The target is a putative Se/S carrier protein-like domain-containing protein from Bacillota.

Target sequence: MNKQEYLIITFHSLDDAMDLDAKQTISMQGRLIPKPSVIDAGCGMCFSCQNKEMEKWKIFLEENQIHYEKIVKVVF

Starting antibody Fv, numbered sequentially along each chain: VH: QVQLVQSGAEVKKPGASVKVSCKASGYNFTDYVMNWVRQAPRQGLEWMGMIGRSFGYARYAQKFKDRVTMTRDTSTSTVYMELSSLRSEDTAVYYCARLNYLDDDDTDDYWGQGTLVTVSS VL: DIVMTQTPLSLSVTPGQPASISCRSSESLLKPKGKEFLYWYLHKPGQPPQLLIYLVSNRASGVPDRFSGSGSGTDFTLKISRVEAEDVGVYYCMQSTRSPITFGGGTKVEIK

Predicted complex (target, then binder):
């Protein structure tokens, strides 16, 4: 069983999640996934970041006016 | 090279539905969202909604949310827009579009050729 | 929804003369550290819309340098330094800062 570290962005609403999905770029990309059970979040969809650099994601989200709840590292 | 090819023109009666297709090629279809924009005669461009890249979730403009459905078929790289309960004011050219992505060397838009839908009695 | 208001509704321009199109948003598109998601399009009859300017002031690929964009906050401008016959069409500003995406009402540019 190989555990992996994930960087996950959570959202308050599907509208916010879809906003990131539309605005992602080659250098700041990922995929919407169903919320992992280990995460407590308002929206049932989360974004799994390909780039694991949390501070770069914070800057990206703020520069592109993307609303989010939190960014968390999880292992599973 | 990126191409978006739409289905042909349609003539419909009021109250009918129309389903316009948009087949994508030249890029990885699941890496981008798809937008739908229309233009009625002598009117401006109007965003109708978009369909997401992952689970095919869609966002619709409030004006259309009760009458529009957007879907995708990943196996054929095709997006569909279905508009129901058609009215004469729905006569328009309908476009699919892959819009510009941020912080990407490729800053181009890609638009389908447009599909004329005419609603007449 | 963010309302985008364009002026003028139409322009009739002598070839080689400048043109200027204004776009005003009902809400500021600016955050202190954020990008302004303001775009300009040209729509010619029988063709799909063509992107001219992205993120306020950047020319899209293949767009001549006679086109320039400027502005911030709620007020944005597209300038054509020397209008040519191929520039005829309807120009639209568009914002994607907030859902839904909204377009301005359009400015028709004609040659007189």
């Amino acid at each position: 069983m190989n555990k992996q570290e994930y960087l996950i962005i959570t959202f308050h609403s599907l509208d916010d999640a879809m906003d990131l999905d539309a605005k992602q770029t080659i250098s700041m990309q990922g995929r919407l996934i169903p919320k992992p059970s280990v995460i407590d979040a308002g929206c049932g969809m989360c974004f799994s970041c390909q780039n694991k650099e949390m501070e770069k994601w914070k800057i990206f989200l703020e520069e592109n006016q993307i609303h989010y709840e939190k960014i968390v590292k999880v292992v599973f | 090279q990126v191409q978006l090819v739409q289905s042909g023109a349609e003539v419909k009666k009021p109250g009918a539905s129309v389903k316009v297709s948009c087949k994508a090629s030249g890029y990885n279809f699941t890496d981008y969202v798809m937008n739908w924009v229309r233009q009625a005669p002598r009117q401006g461009l109007e965003w109708m909604g978009m369909i997401g890249r992952s689970f095919g979730y869609a966002r619709y403009a409030q004006k259309f949310k009760d009458r529009v459905t957007m879907t995708r078929d990943t196996s054929t790289s095709t997006v569909y827009m279905e508009l129901s309960s058609l009215r004469s004011e729905d006569t328009a050219v309908y476009y699919c579009a892959r819009l510009n992505y941020l912080d990407d060397d490729d800053t181009d838009d890609y638009w389908g050729q447009g599909t004329l839908v005419t609603v007449s009695s | 929804d963010i309302v985008m208001t364009q002026t003028p509704l139409s322009l009739s321009v002598t070839p080689g003369q400048p043109a200027s199109i204004s776009c005003r948003s009902s809400e500021s598109l600016l955050k202190p550290k954020g990008k302004e998601f303001l775009y300009w399009y040209l729509h010619k009859p029988g063709q799909p819309p063509q992107l001219l300017i992205y993120l306020v002031s950047n020319r899209a690929s293949g767009v001549p340098d006679r086109f320039s964009g400027s502005g911030s906050g709620t007020d944005f401008t597209l300038k054509i330094s020397r209008v040519e016959a191929e520039d005829v069409g309807v120009y639209y500003c568009m914002q994607s800062t907030r859902s839904p995406i909204t377009f301005g009402g359009g400015t028709k540019v004609e040659i007189k």

All structures and binding effects described here are computed from modelled complexes, not measured.

## Design 1: heavy S54R

Heavy S54R is expected to lower affinity for the target. The CDR-H2 serine only grazes target D21, R31 and L32, and the variant cannot be placed reliably. A long, cationic side chain may be crowded here or repelled by target R31. The starting design remains the baseline.

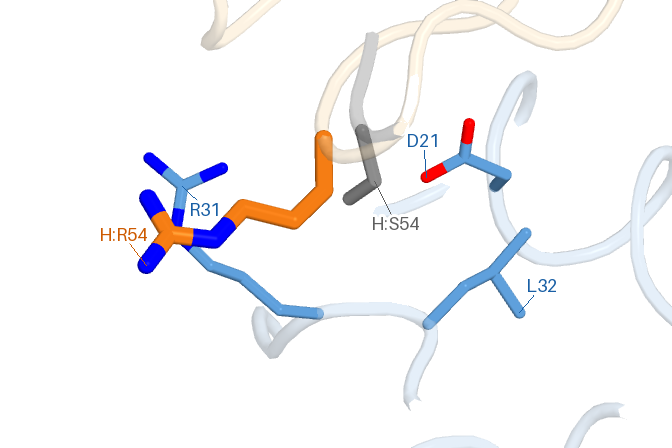
Heavy S54R overlaid on the baseline pose, with the old side chain gray, the new one orange, and target D21, R31 and L32 blue. Each close-up shows one of several predicted models, with close polar atoms joined by dashes; the description keeps to bonds found in a majority of the models.

## Design 2: heavy R53Y + light K31N + light K35E

Against the baseline, heavy R53Y + light K31N + light K35E is predicted to bind more weakly. Heavy R53, in CDR-H2, forms a salt bridge with target D21 and a hydrogen bond to Q24. In CDR-L1, light K31 rests against target Q65, while the light K35 backbone bonds to target E63 and Q65. Three positive charges disappear together and the resulting pose is uncertain, so no single mutation can be blamed.

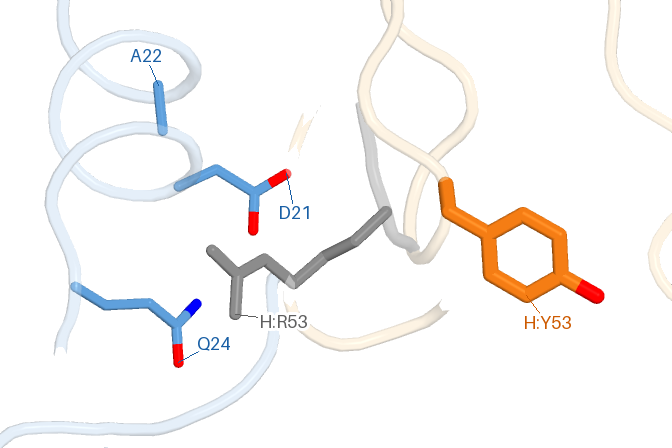
Heavy R53Y overlaid on the baseline pose, beside target D21, A22 and Q24.

## Design 3: light F37Y

Light F37Y is modelled as an affinity-reducing change. The CDR-L1 phenylalanine lies against target N64. There may be no room for an added hydroxyl, although no dependable structure is available to show this.

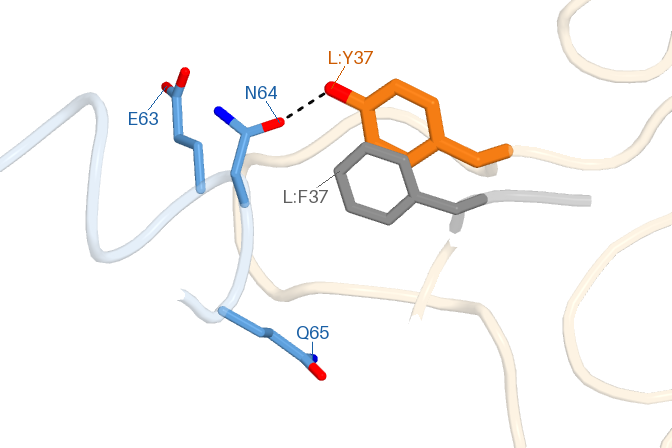
Light F37Y with target E63, N64 and Q65.

## Design 4: heavy Y57G

Heavy Y57G is expected to reduce affinity. The CDR-H2 tyrosine covers target M18 and M45. The variant's pose is unresolved, but glycine offers these methionines no nonpolar side chain and may also loosen the loop.

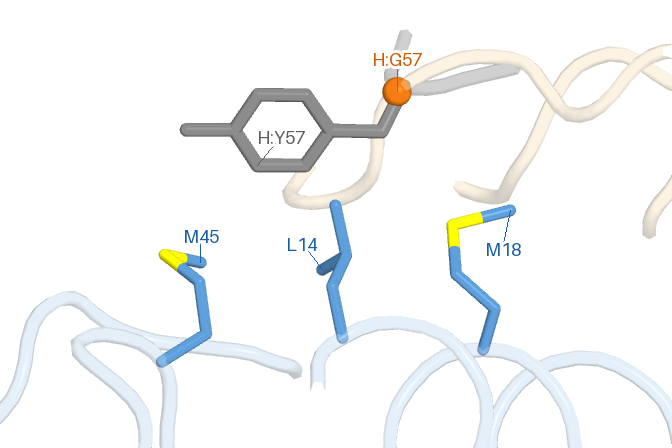
Heavy Y57G superimposed on the baseline pose, near target L14, M18 and M45.

## Design 5: light G34A

Compared with the baseline, light G34A is predicted to bind more strongly. The CDR-L1 glycine makes marginal contact with target E62 and E63, whereas alanine packs against E63 and Q65. The methyl group plausibly fills a small gap and may restrain the loop. This design becomes the baseline.

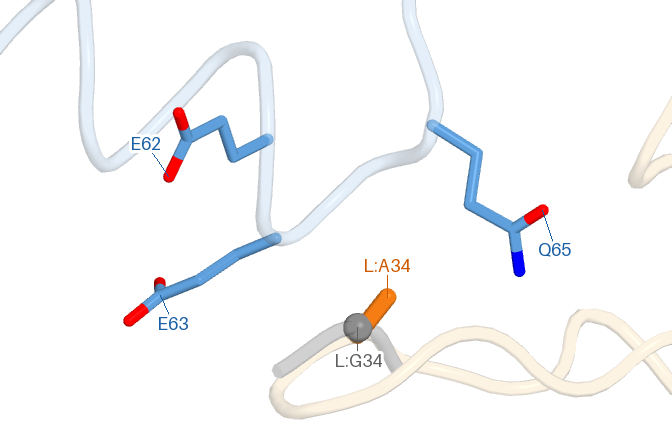
Light G34A with target E62, E63 and Q65.

## Design 6: heavy L102S

Heavy L102S is modelled as a strongly affinity-enhancing change. The CDR-H3 leucine contacts target K23, T25, F60 and N64, while serine merely brushes T25. Elsewhere, heavy Y101 gains packing against target K23, and light R98 gains a hydrogen bond to target Q65. Removing a bulky hydrophobe from largely polar surroundings may let neighbouring loops settle closer. The mutation joins light G34A in the baseline.

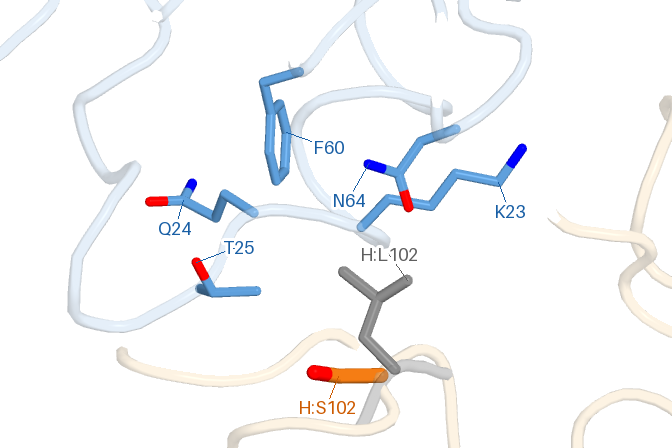
Heavy L102S with target K23, Q24, T25, F60 and N64.

## Design 7: heavy V33Y

Heavy V33Y is expected to lower affinity sharply. The CDR-H1 valine sits against target D21 and A22. Tyrosine keeps both contacts, reaches target M18 and hydrogen-bonds to D21. However, heavy M50 leaves target A22, and heavy R53 loses its backbone-mediated hydrogen bonds with target D21. The larger ring appears to win contacts at the expense of more valuable ones, and valine is retained.

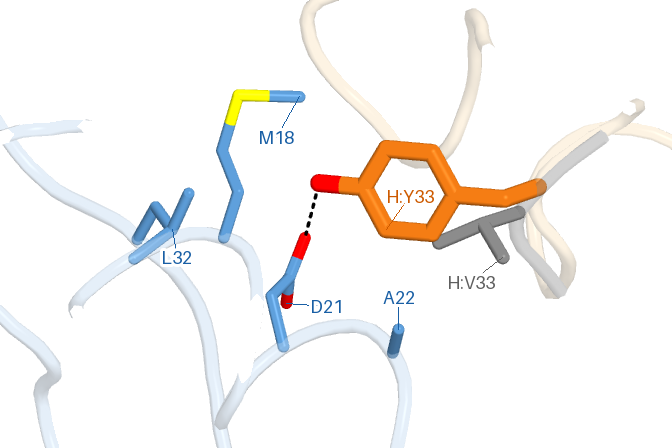
Heavy V33Y with target M18, D21, A22 and L32.

## Design 8: light L29S + T97I + S99D

Relative to the baseline, light L29S + T97I + S99D is predicted to bind far more weakly. The light L29 backbone bonds to target Q65; in CDR-L3, light T97 packs against that glutamine and light S99 skims target D15. The variant has no reliable pose. Repulsion between the new aspartate and target D15 is plausible, but cannot be separated from the other mutations.

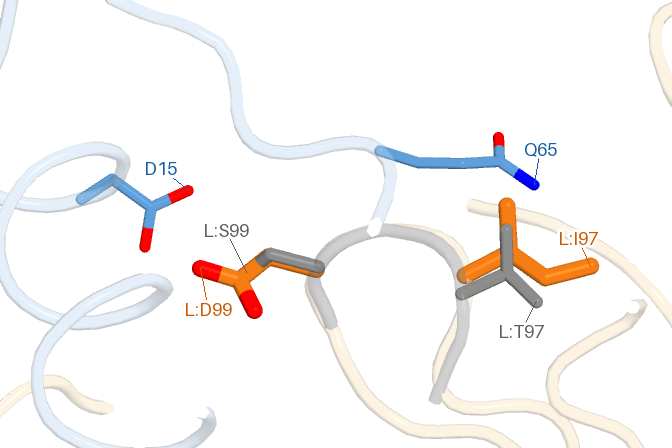
Light T97I + S99D overlaid on the baseline pose, with target D15 and Q65.

## Design 9: heavy G52P + heavy Y57F + light K31D

Heavy G52P + heavy Y57F + light K31D is modelled as strongly affinity-reducing. In the baseline, heavy G52 lies just within reach of target M18 and D21, heavy Y57 contacts target M45, and light K31 contacts target Q65. Proline could distort CDR-H2, and aspartate could be unfavourable near target E62 and E63. With three mutations and an uncertain pose, the cause remains open.

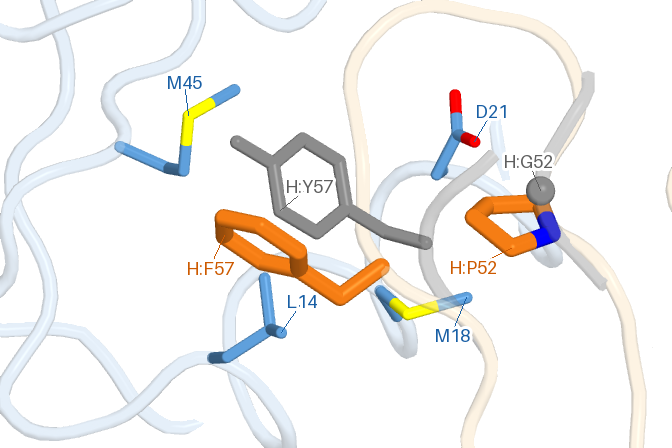
Heavy G52P + Y57F superimposed on the baseline pose, with target L14, M18, D21 and M45.

## Design 10: heavy R53Y

Heavy R53Y alone is expected to lower affinity greatly. The arginine pairs with the target D21 carboxylate and hydrogen-bonds to the backbone of target D21 and Q24. Although the variant cannot be positioned with confidence, tyrosine lacks both the charge and the multiple hydrogen-bond donors, which probably explains the loss.

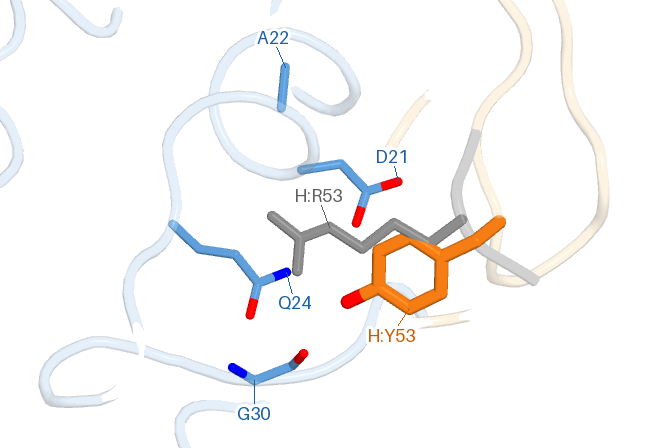
Heavy R53Y overlaid on the baseline pose, with target D21, A22, Q24 and G30.

## Design 11: light L29Y

Light L29Y and the baseline are about equivalent in predicted binding. The backbone hydrogen bond from this CDR-L1 position to target Q65 gives way to a glancing contact. Light K31 and R98 also lose contacts with target Q65, as does light A34 with target E63. The contacts do not explain why these losses cost so little. The baseline keeps leucine.

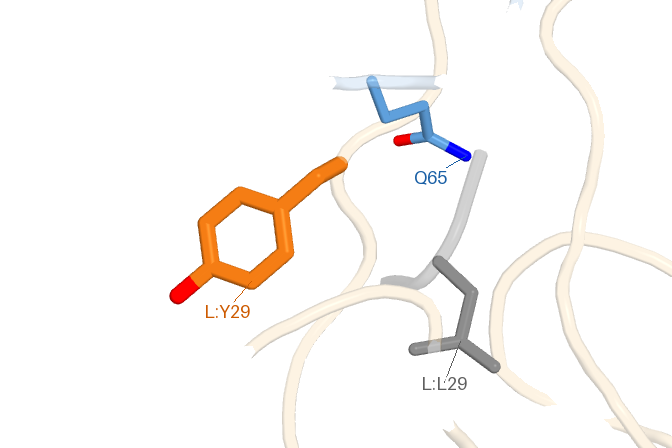
Light L29Y beside target Q65, with the baseline binder laid onto the variant's pose.

## Design 12: light K35Y

Light K35Y is modelled as a strongly affinity-reducing change. Its backbone bonds to target E63 and Q65 persist, and the ring packs against E63 and N64. However, the lysine's hydrogen bond to target N64 disappears, along with that from light R98 to target Q65. Aromatic packing seems a poor substitute for an amine beside this polar, acidic segment.

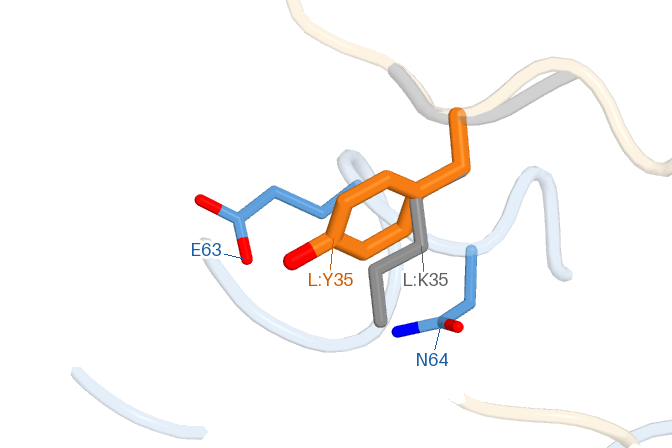
Light K35Y with target E63 and N64.

## Design 13: heavy Y57L + light S99T + light I101S

Heavy Y57L + light S99T + light I101S is expected to raise affinity. Heavy L57 contacts both target M18 and M45, where the baseline tyrosine reaches only M45. Light T99 packs against target D15, which serine scarcely meets, and hydrogen-bonds to target D19 through both backbone and side chain. Light position 101 makes no persistent target contact with either residue.

Nearby, the light S96 backbone gains a bond to target K23 and light R98 shifts from target Q65 to H67, while heavy M50 loses target A22. Better methionine packing and a richer CDR-L3 polar network may both contribute, but no mutation is tested alone. All three enter the baseline.

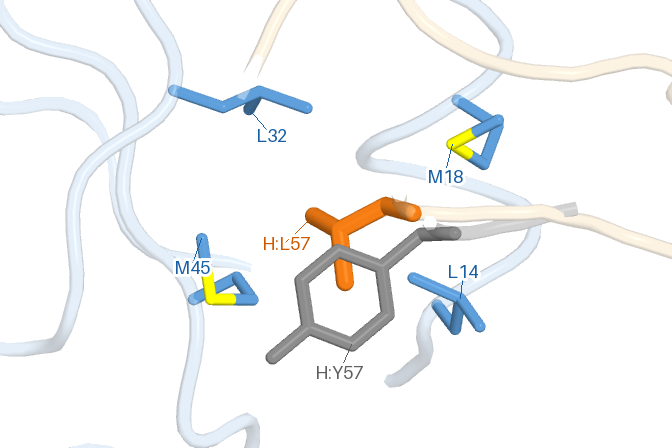
Heavy Y57L with target L14, M18, L32 and M45.

## Design 14: heavy Y101T

Against the new baseline, heavy Y101T is predicted to bind more weakly. The CDR-H3 tyrosine spans target A22 and K23; threonine keeps A22 and bonds to its backbone, but gives up K23. Heavy M50 regains target A22, yet light S96 and T99 lose their bonds to target K23 and D19, respectively. The ring may therefore support the adjacent light-chain contacts, and it is retained.

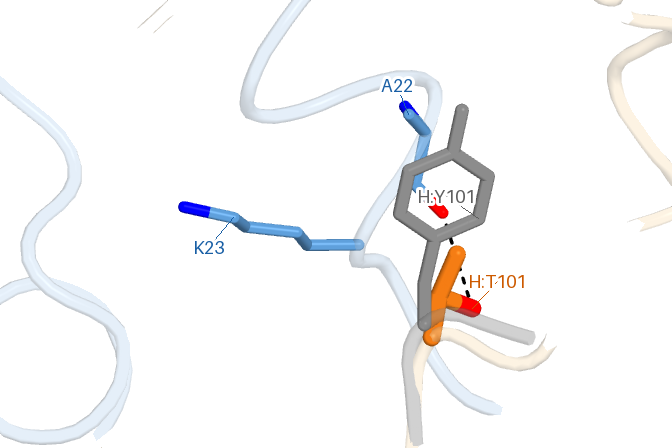
Heavy Y101T with target A22 and K23.

## Design 15: light K35L

Light K35L is modelled as strongly affinity-reducing. Leucine preserves the backbone bonds to target E63 and Q65 but neither bonds to nor packs against N64. Light R98 also loses target H67, and light T99 loses its backbone bond to target D19. As with tyrosine, the result suggests that the lysine's charged, hydrogen-bonding tip matters.

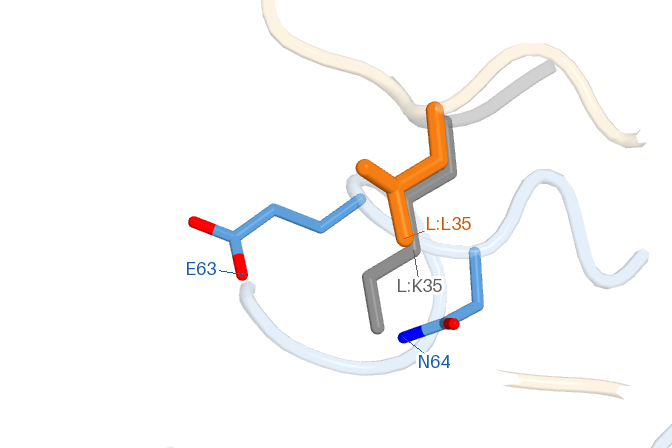
Light K35L with target E63 and N64.

## What the predictions favour

The best design is design 13, which carries heavy Y57L + L102S and light G34A + S99T + I101S and is predicted to bind far more strongly than the start.

Final sequence: VH: QVQLVQSGAEVKKPGASVKVSCKASGYNFTDYVMNWVRQAPRQGLEWMGMIGRSFGLARYAQKFKDRVTMTRDTSTSTVYMELSSLRSEDTAVYYCARLNYSDDDDTDDYWGQGTLVTVSS VL: DIVMTQTPLSLSVTPGQPASISCRSSESLLKPKAKEFLYWYLHKPGQPPQLLIYLVSNRASGVPDRFSGSGSGTDFTLKISRVEAEDVGVYYCMQSTRTPSTFGGGTKVEIK

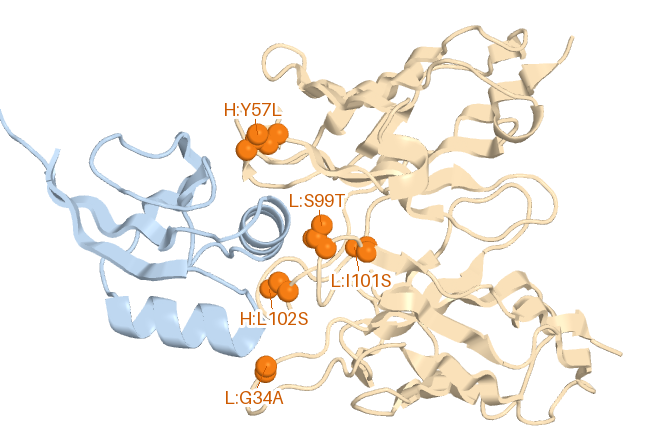
The final complex, with the target pale blue, the binder pale orange and the mutated side chains as orange spheres.

On the heavy chain, the predictions favour arginine at 53 to engage target D21, a nonpolar side chain such as leucine at 57 against target M18 and M45, and tyrosine at 101 over target A22 and K23. Heavy F55, against target L32, P34 and M45, and heavy R59, paired with target D15, also carry the modelled interface, though neither is varied. Compact residues are preferred at heavy 33 and 102: valine over tyrosine, and serine over leucine.

On the light chain, the models favour A34, K35 and F37 along target E63 to Q65, together with a polar CDR-L3 in which R98 meets target D16 and H67 and T99 meets target D15 and D19. They argue against replacing heavy R53 or light K35, stripping the side chain from heavy 57, or adding bulk that gains local contacts while displacing neighbouring hydrogen bonds.